# Mutating a nanobody against an Alcaligenaceae host attachment protein

Target, a host attachment protein from Alcaligenaceae (possibly a single domain): MIISRNAWIVVADGSRASVYENVGEIGEISLKLLKAVDQKHEPGSHAGEGQHKSSTQEYRDPHAAAKHNFLHALVESLAHDAQASKFSELVLIASPAALGDMRQKMPAALEKKIVKQISKDYSHMAPNELSKTLMHSTD

Starting nanobody (numbered sequentially, as is the target): EVQLVESGGGLVQAGESLRLSCAASGSIATAVVAGWYRQPPGKQREGVAAILKSGGTVYAESVKGRFAISKANAKNTVYLQMNSLRPEDTAVYYCKVKIGDRNYWGQGTQVTVSS

This is the structural model for those sequences.
């Protein structure tokens, strides 16, 4: 597939994300890691207000809530970077479930910069493996 | 083990056209990407155009709409049609072919565009 030079590529699952920039020569994909985030940097509490929401919803599946919170924080970070013009084009790679979660509150300004979505979990791939996979993809 | 030889360079006036050819000594049908690069006087080499195995093409912004890359696998040749040439297109032009993980480069051909 063709990915523009300096486009950002985000690979996420419910607990981790890697943000890359394509620094490849023309027609090629070479990924430079810009940042990596995981749930350990997104604690499960929002200190400050101190008051608890209804506990019944949170107790049903705290693992799903943690994934949801992580993905929404990721979207907010990407929206901030988009507003700061750190990229013009974004390739978003995540499972269908994770993409669904991310899109629930995705600002239009960020959505307009998404040039490709890939509904696959590539979060396990090293950058060189990922670049080869994307380079040979027809998607 | 693949040798690339560029031809078609020369001196032309602004607004004229040139067609560069890159002849390969072996098959380029399996090349993941083939492309043209240029090095202007006193500047770093930059990508100009690329063609993927799929036939998809990519161009530098400065040449979009003026240059066209193509390939003929049966002739083991990559082409660059350069139209509406400008003095800033003056450079040594290099062909590159990537087969597997290996890059093969030509020796370059000079293009000079006078005003």
């Amino acid at each position: 597939m063709i990915i523009s030079r300096n486009a950002w590529i985000v690979v996420a699952d419910g607990s981790r994300a890697s943000v890359y920039e394509n620094v490849g020569e023309i027609g090629e994909i070479s990924l430079k890691l810009l940042k990596a985030v995981d749930q350990k940097h997104e604690p499960g509490s929002h200190a400050g207000e101190g008051q608890h929401k209804s506990s019944t919803q949170e107790y049903r599946d705290p693992h799903a809530a943690a994934k949801h919170n992580f993905l929404h924080a990721l979207v907010e970070s990407l929206a901030h970077d988009a507003q700061a013009s750190k990229f013009s084009e974004l390739v978003l790679i995540a499972s269908p479930a994770a993409l669904g979660d991310m899109r629930q509150k995705m600002p239009a300004a960020l959505e307009k910069k998404i040039v490709k979505q890939i509904s696959k979990d590539y979060s396990h791939m090293a950058p060189n493996e990922l670049s080869k996979t994307l380079m040979h993809s027809t998607d | 083990e693949v040798q690339l030889v560029e031809s078609g360079g020369g001196l032309v006036q602004a607004g004229e056209s040139l067609r560069l050819s890159c002849a390969a000594s072996g098959s380029i049908a399996t090349a993941v990407v083939a492309g043209w690069y240029r090095q202007p006087p006193g500047k770093q080499r930059e990508g100009v155009a690329a063609i993927l195995k799929s036939g998809g093409t990519v161009y530098a912004e400065s040449v979009k709409g003026r240059f066209a890359i193509s390939k003929a696998n049966a002739k083991n040749t990559v082409y660059l049609q350069m139209n509406s040439l400008r003095p800033e297109d003056t450079a040594v032009y290099y062909c590159k072919v990537k087969i597997g993980d290996r890059n093969y480069w030509g020796q370059g051909t000079q293009v000079t565009v006078s005003s």

Every structure and binding outcome here came from prediction, and none was measured.

## 1. p.Val33Glu

With p.Val33Glu in CDR1, predicted binding went down sharply from that of the parent, here the starting nanobody. Val33 had rested against target Glu28 and Met135. The mutant docked differently, with Glu33 hydrogen-bonding to target Ser4, touching Ile26 and lying near Glu89. Trading a nonpolar contact for a charge on a surface with acidic neighbours probably outweighed the new hydrogen bond.

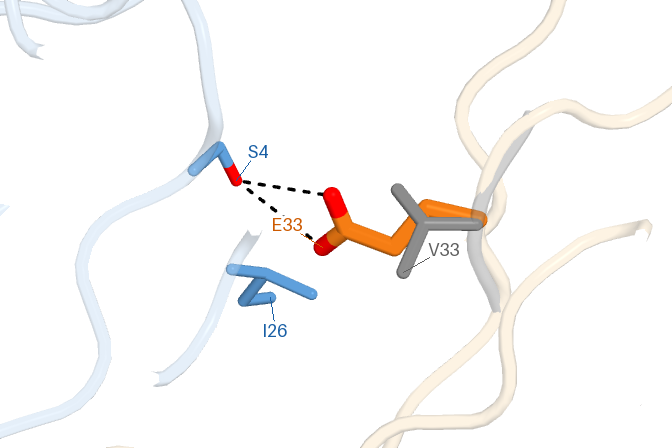
The p.Val33Glu site with the old binder laid onto the new pose, showing the old side chain in gray, the new in orange, and target Ser4 and Ile26 in blue. In every panel, a dashed line is a polar contact in that particular model; the text counts only contacts that most of the models share.

## 2. p.Leu52Met, p.Tyr59Ile and p.Lys96Val

The predicted effect of p.Leu52Met and p.Tyr59Ile in CDR2, with p.Lys96Val in CDR3, was severely detrimental. In the parent, Leu52 lay against target Ile2 and Gly27, Tyr59 grazed target Ile26, and Lys96 formed a salt bridge with target Glu28. The mutant could not be placed reliably. Valine cannot make that salt bridge, a plausible cause that was never isolated.

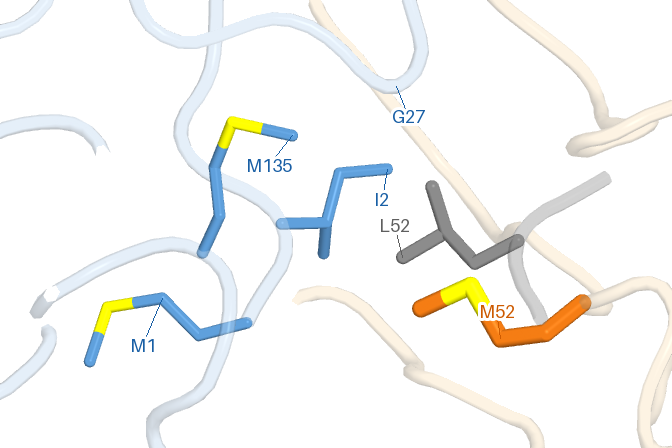
The p.Leu52Met site with target Met1, Ile2, Gly27 and Met135.

## 3. p.Leu52Ile, p.Tyr59Trp and p.Asp101Leu

Combining p.Leu52Ile, p.Tyr59Trp and p.Asp101Leu yielded a binder expected to grip less firmly than the parent. Ile52 kept leucine's contacts and added target Met1, while Trp59 still only grazed target Ile26. The clearest change was in CDR3, where Leu101 gave up aspartate's salt bridge to target Lys132 and hardly reached it. That lost charge pair may have contributed.

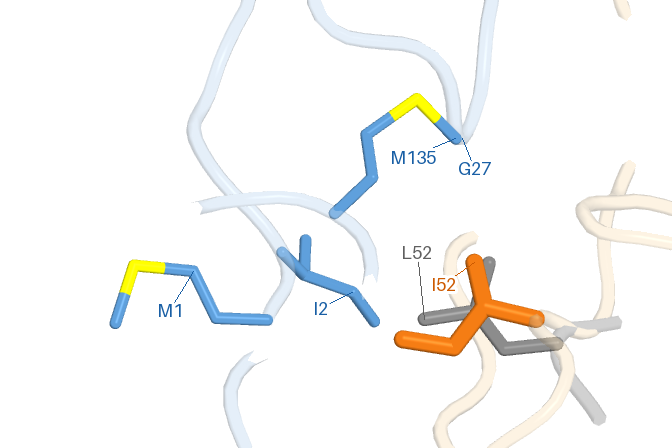
The p.Leu52Ile site with target Met1, Ile2, Gly27 and Met135.

## 4. p.Ala50Leu, p.Thr57Asn and p.Val58Ile

The CDR2 set p.Ala50Leu, p.Thr57Asn and p.Val58Ile came out highly unfavorable for modelled binding. Binder Ala50 and Val58 had both sat against target Ile26, and Val58 also met target Ile2, which Thr57 merely brushed. No dependable complex emerged. Enlarging both side chains facing Ile26 could have overcrowded that spot.

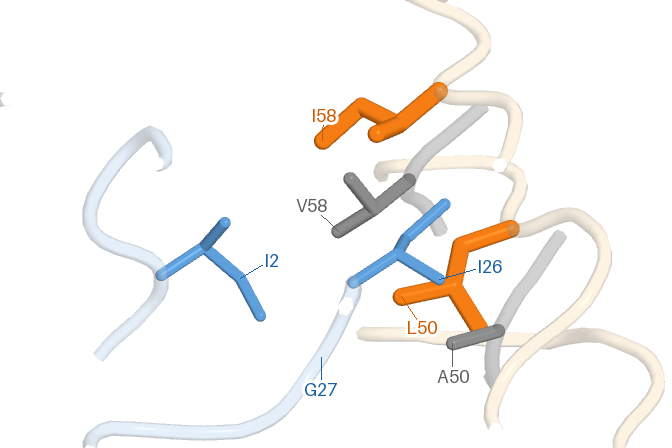
The p.Val58Ile and p.Ala50Leu sites with target Ile2, Ile26 and Gly27.

## 5. p.Val32Arg

With p.Val32Arg in CDR1, predicted binding went down. Val32 had nestled against target Met135 and His136, whereas arginine only skimmed Met135. The salt bridge from binder Asp101 to target Lys132 disappeared too, suggesting that a long, charged side chain disturbed the wider fit along this target helix.

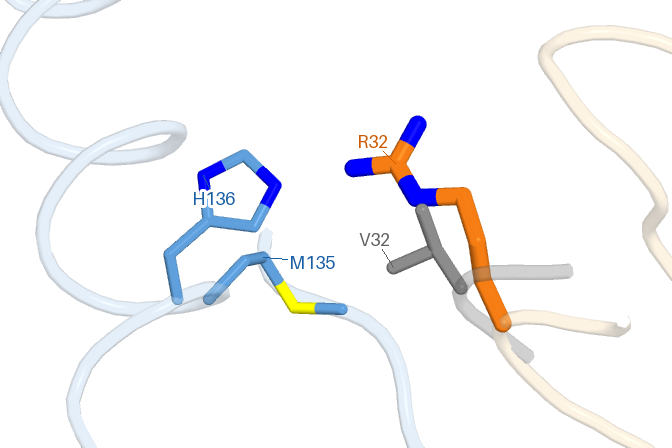
The p.Val32Arg site with target Met135 and His136.

## 6. p.Val32Leu, p.Tyr59Arg and p.Asp101Tyr

The effect of p.Val32Leu, p.Tyr59Arg and p.Asp101Tyr on computed binding was detrimental. Leu32 kept target His136 but lost Met135, and Arg59 stayed at the fringe of target Ile26. Tyr101 made only glancing contact with target Lys132 in place of the salt bridge. Either loss along the helix could have mattered.

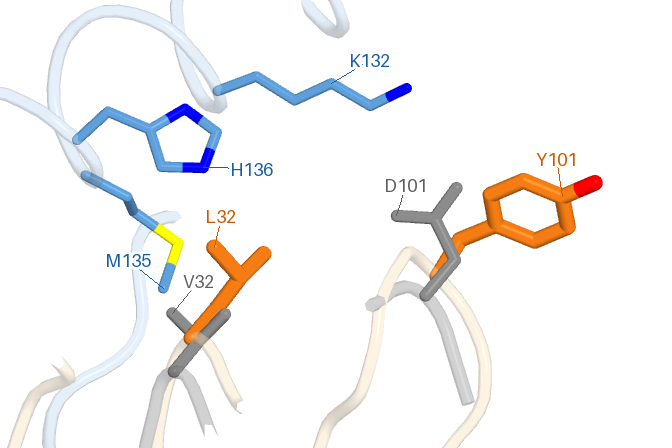
The p.Val32Leu and p.Asp101Tyr sites with target Lys132, Met135 and His136.

## 7. p.Gly56Tyr

In CDR2, p.Gly56Tyr yielded a binder predicted to hold the target less firmly than the parent. Glycine had scarcely reached target Ile2, and tyrosine settled against it, so the contacts did not explain the decline. The ring's bulk may have been awkward for this loop.

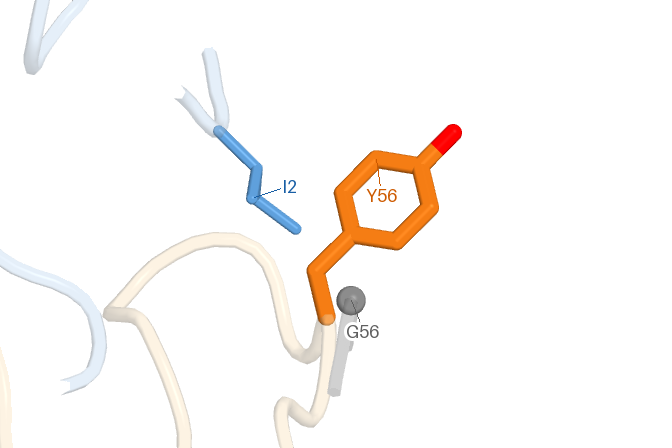
The p.Gly56Tyr site with target Ile2.

## 8. p.Ala50Leu

On its own, p.Ala50Leu was strongly unfavorable for predicted binding. Alanine's methyl group had fitted against target Ile26, and with leucine the nanobody found no convincing placement, probably for lack of room. This mutation was therefore enough to produce a drop like that of mutant 4, though that did not clear its companions there.

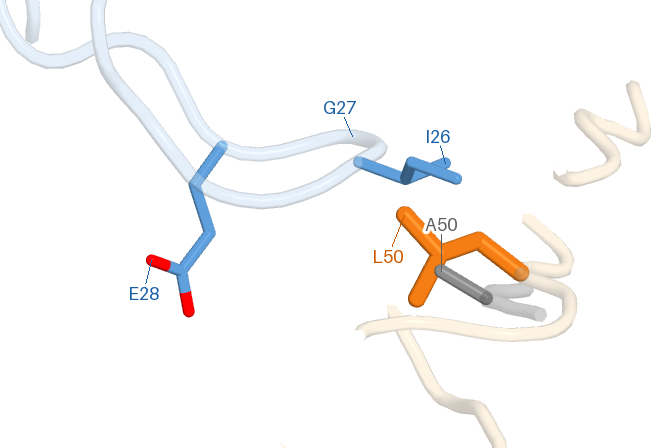
The p.Ala50Leu site with target Ile26, Gly27 and Glu28.

## 9. p.Leu52Phe, p.Thr57Asn and p.Asp101Lys

With p.Leu52Phe, p.Thr57Asn and p.Asp101Lys, modelled binding fell steeply. The docking was too uncertain to read, leaving only the parent's contacts to reason from. Lys101 would face target Lys132 with a like charge, and Phe52 might crowd target Ile2 and Gly27. Thr57 had been only marginally involved.

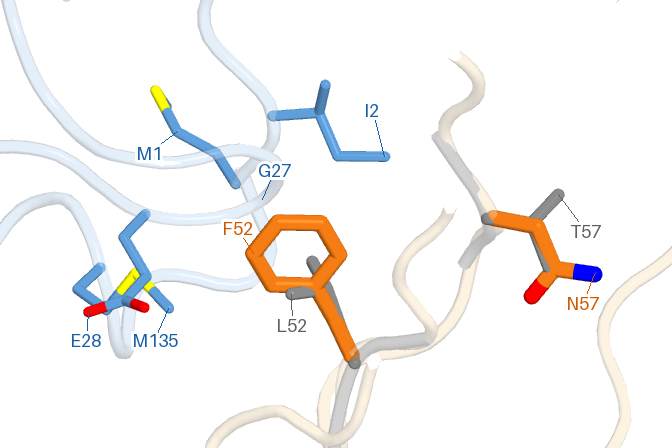
The p.Leu52Phe and p.Thr57Asn sites, with the mutant laid onto the parent's pose beside target Met1, Ile2, Gly27, Glu28 and Met135.

## 10. p.Ala50Tyr

The predicted effect of p.Ala50Tyr on binding was very detrimental. Where alanine had met target Ile26, tyrosine left no trustworthy bound arrangement. With an aliphatic and an aromatic replacement faring alike, size looked like the problem at binder position 50.

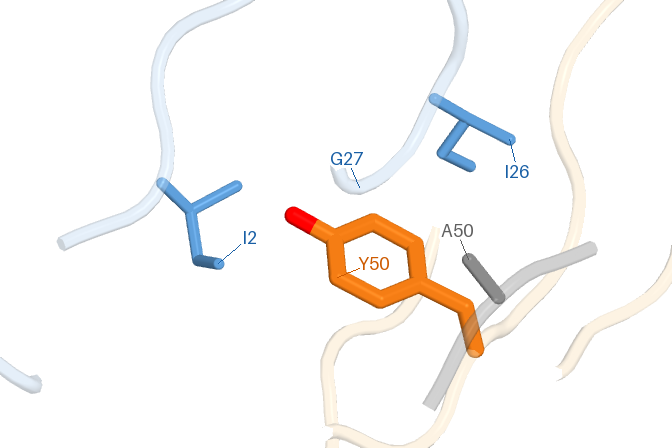
The p.Ala50Tyr site with target Ile2, Ile26 and Gly27.

## 11. p.Tyr59Phe

The p.Tyr59Phe mutation yielded a binder expected to grip about as firmly as the parent. Both rings only brushed target Ile26, so the tyrosine hydroxyl apparently contributed little. The mutation was not kept.

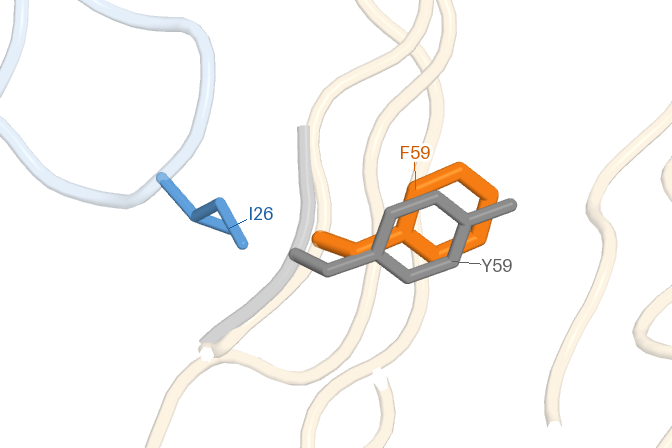
The p.Tyr59Phe site with target Ile26.

## 12. p.Gly56Leu

For p.Gly56Leu, the computed effect on binding was roughly neutral. Leucine made fuller contact with target Ile2 than glycine had, without the penalty seen for tyrosine. An aliphatic side chain seemed acceptable here, but extra contact alone brought no clear gain, and the parent stayed.

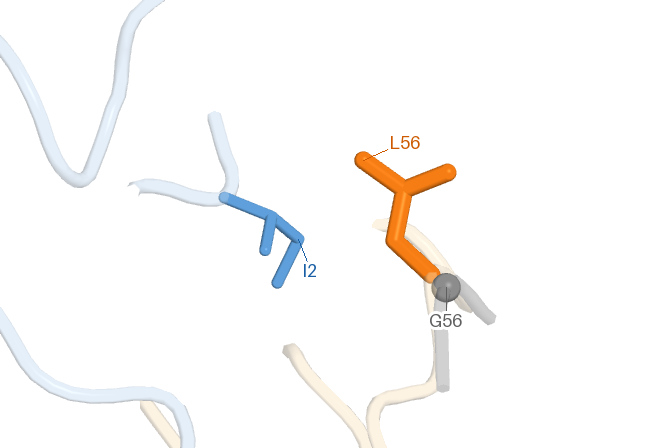
The p.Gly56Leu site with target Ile2.

## 13. p.Val33Tyr, p.Gly56Asn and p.Asp101Tyr

With p.Val33Tyr, p.Gly56Asn and p.Asp101Tyr, predicted binding dropped far below the parent's. No reliable binding mode was found. Tyr33 may have been too large for valine's place against target Glu28 and Met135, and Tyr101 lacked the charge to pair with target Lys132. The part played by Asn56 was unclear.

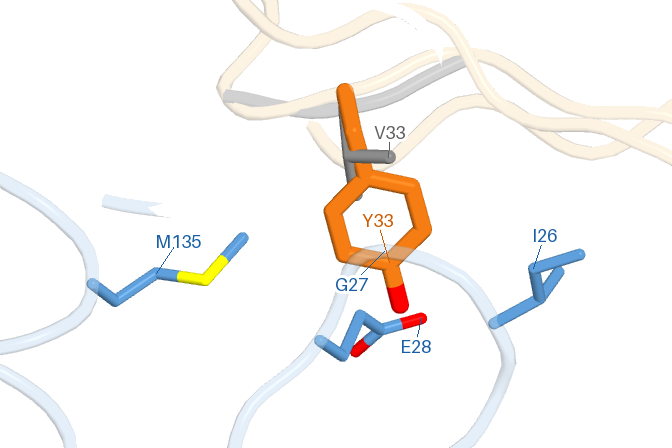
The p.Val33Tyr site, with the mutant laid onto the parent's pose beside target Ile26, Gly27, Glu28 and Met135.

## 14. p.Ser54Arg, p.Gly56Val and p.Val58Thr

The effect of p.Ser54Arg, p.Gly56Val and p.Val58Thr, all in CDR2, on predicted binding was favorable. Ser54 had lacked a stable partner, but the longer arginine hydrogen-bonded to the backbone of target Ser137. Val56 leaned on target Ile2, while Thr58 kept Ile2 and let go of target Ile26. Binder Val32 also loosened from target Met135.

Greater reach or less crowding near Ile26 might have helped, but no single mutation could be credited. All three were carried forward in the new parent.

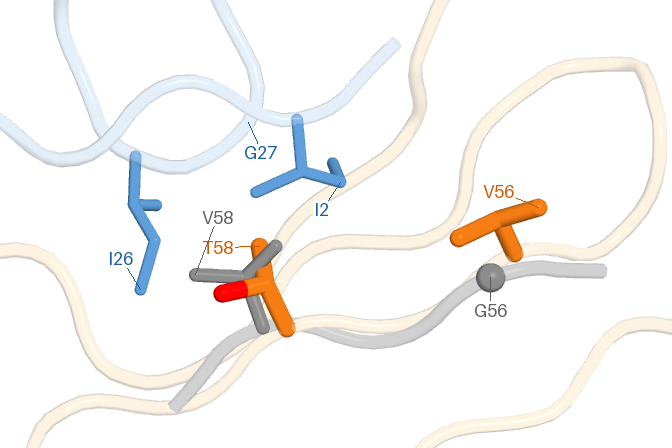
The p.Val58Thr and p.Gly56Val sites with target Ile2, Ile26 and Gly27.

## 15. p.Val32Pro, p.Arg54Ile and p.Thr58Asp

Together, p.Val32Pro, p.Arg54Ile and p.Thr58Asp yielded a binder modelled to grip far less firmly than the new parent. Pro32 sat against target His136, which Val32 had been only skimming, and Ile54 lost the hydrogen bond to target Ser137. Asp58 met target Ile26 as well as Ile2. Both the missing bond and a carboxylate pressed against hydrophobic side chains were plausible costs.

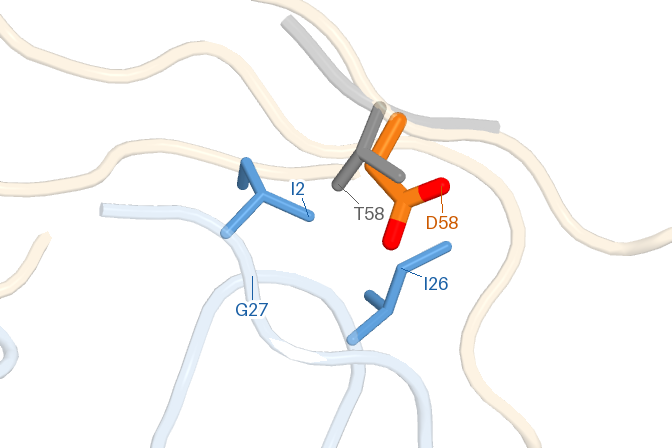
The p.Thr58Asp site with target Ile2, Ile26 and Gly27.

## 16. p.Thr58Leu

The single mutation p.Thr58Leu proved highly unfavorable for computed binding. Leucine kept threonine's contact with target Ile2 and added Ile26, a seemingly good hydrophobic match that did not explain the loss. Its larger size may have kept the surrounding surfaces from seating well.

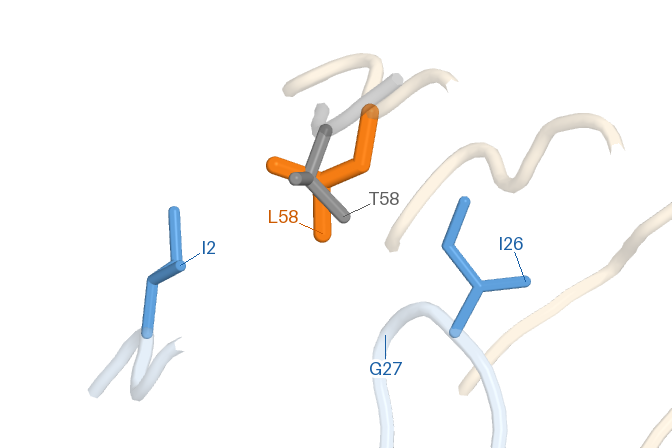
The p.Thr58Leu site with target Ile2, Ile26 and Gly27.

## 17. p.Leu52Tyr

With p.Leu52Tyr, predicted binding went down a long way. Tyr52 retained target Ile2 but lost Gly27, and other contacts shifted. Binder Val33 left target Glu28, and framework Tyr37 exchanged its packing against target Glu25 and Ile26 for a hydrogen bond to the Ile26 backbone. The backbone of binder Gly47 hydrogen-bonded to target Glu25, and binder Val32 regained target Met135. These gains apparently could not offset the cost of accommodating the ring.

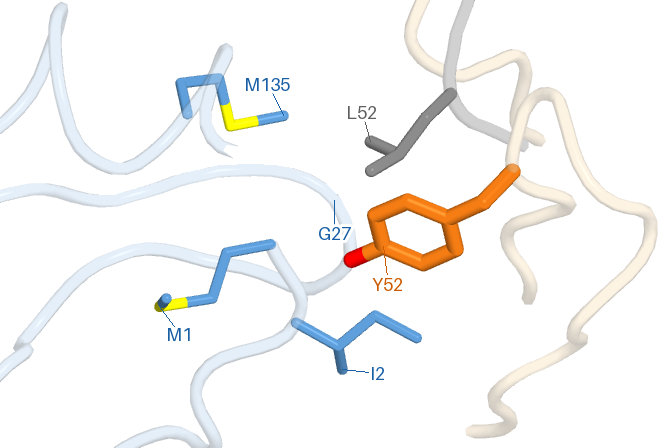
The p.Leu52Tyr site with target Met1, Ile2, Gly27 and Met135.

## 18. p.Leu52Ser

The predicted effect of p.Leu52Ser on binding was favorable, and the mutation was kept. Serine stayed against target Ile2, gave up Gly27 and hydrogen-bonded to target Asp139, while binder Arg54 came to rest on target Thr138.

Binder Tyr37 and Gly47 gained the same hydrogen bonds as in mutant 17, and the packing of Val33 against target Glu28 and of Tyr37 against target Ile26 was again lost. Those shared changes could not account for opposite outcomes. The likelier explanation was serine's small size and a hydroxyl placed to meet a carboxylate.

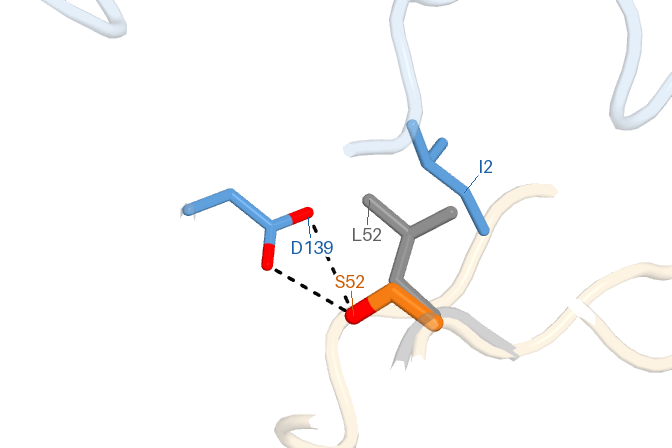
The p.Leu52Ser site with the old binder laid onto the new pose, beside target Ile2 and Asp139.

## What the predictions favored

The best design was mutant 18, carrying p.Leu52Ser, p.Ser54Arg, p.Gly56Val and p.Val58Thr. It was predicted to bind better than the starting nanobody, and its interface was modelled with confidence.

Final sequence: EVQLVESGGGLVQAGESLRLSCAASGSIATAVVAGWYRQPPGKQREGVAAISKRGVTTYAESVKGRFAISKANAKNTVYLQMNSLRPEDTAVYYCKVKIGDRNYWGQGTQVTVSS

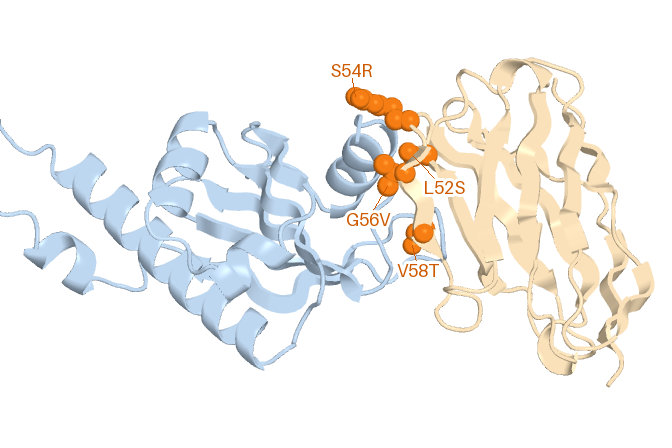
The whole final complex, with the target in pale blue, the binder in pale orange and the side chains that differ from the start as orange spheres.

In CDR3, the predictions favored complementary charges: Lys96 and Lys98 paired with target Glu28, and Asp101 paired with target Lys132 while hydrogen-bonding to His136. Every mutant that replaced Lys96 or Asp101 fared worse, although each carried other mutations. In CDR1, compact nonpolar residues were preferred, with Val32 ending up against target Met135 and Val33 against target Ile2. Framework Tyr37 and Gly47 added hydrogen bonds to the target loop at Ile26 and Glu25.

In CDR2, the predictions favored small side chains facing target Ile2 and Ile26, most clearly alanine at 50 and serine at 52, whose hydroxyl also reached target Asp139. Arg54, Val56 and Thr58 finished against target Thr138, Asp139 and Ile2, respectively, and their benefit was shown only as a group.

The changes to avoid, by these predictions, were arginine at binder position 32, glutamate at 33, bulky residues at 50, tyrosine at 52 or 56, and leucine at 58. Overall, they favored keeping the charge pairs and adding polar contacts near the end of the target chain over pressing larger hydrophobic groups against its isoleucines.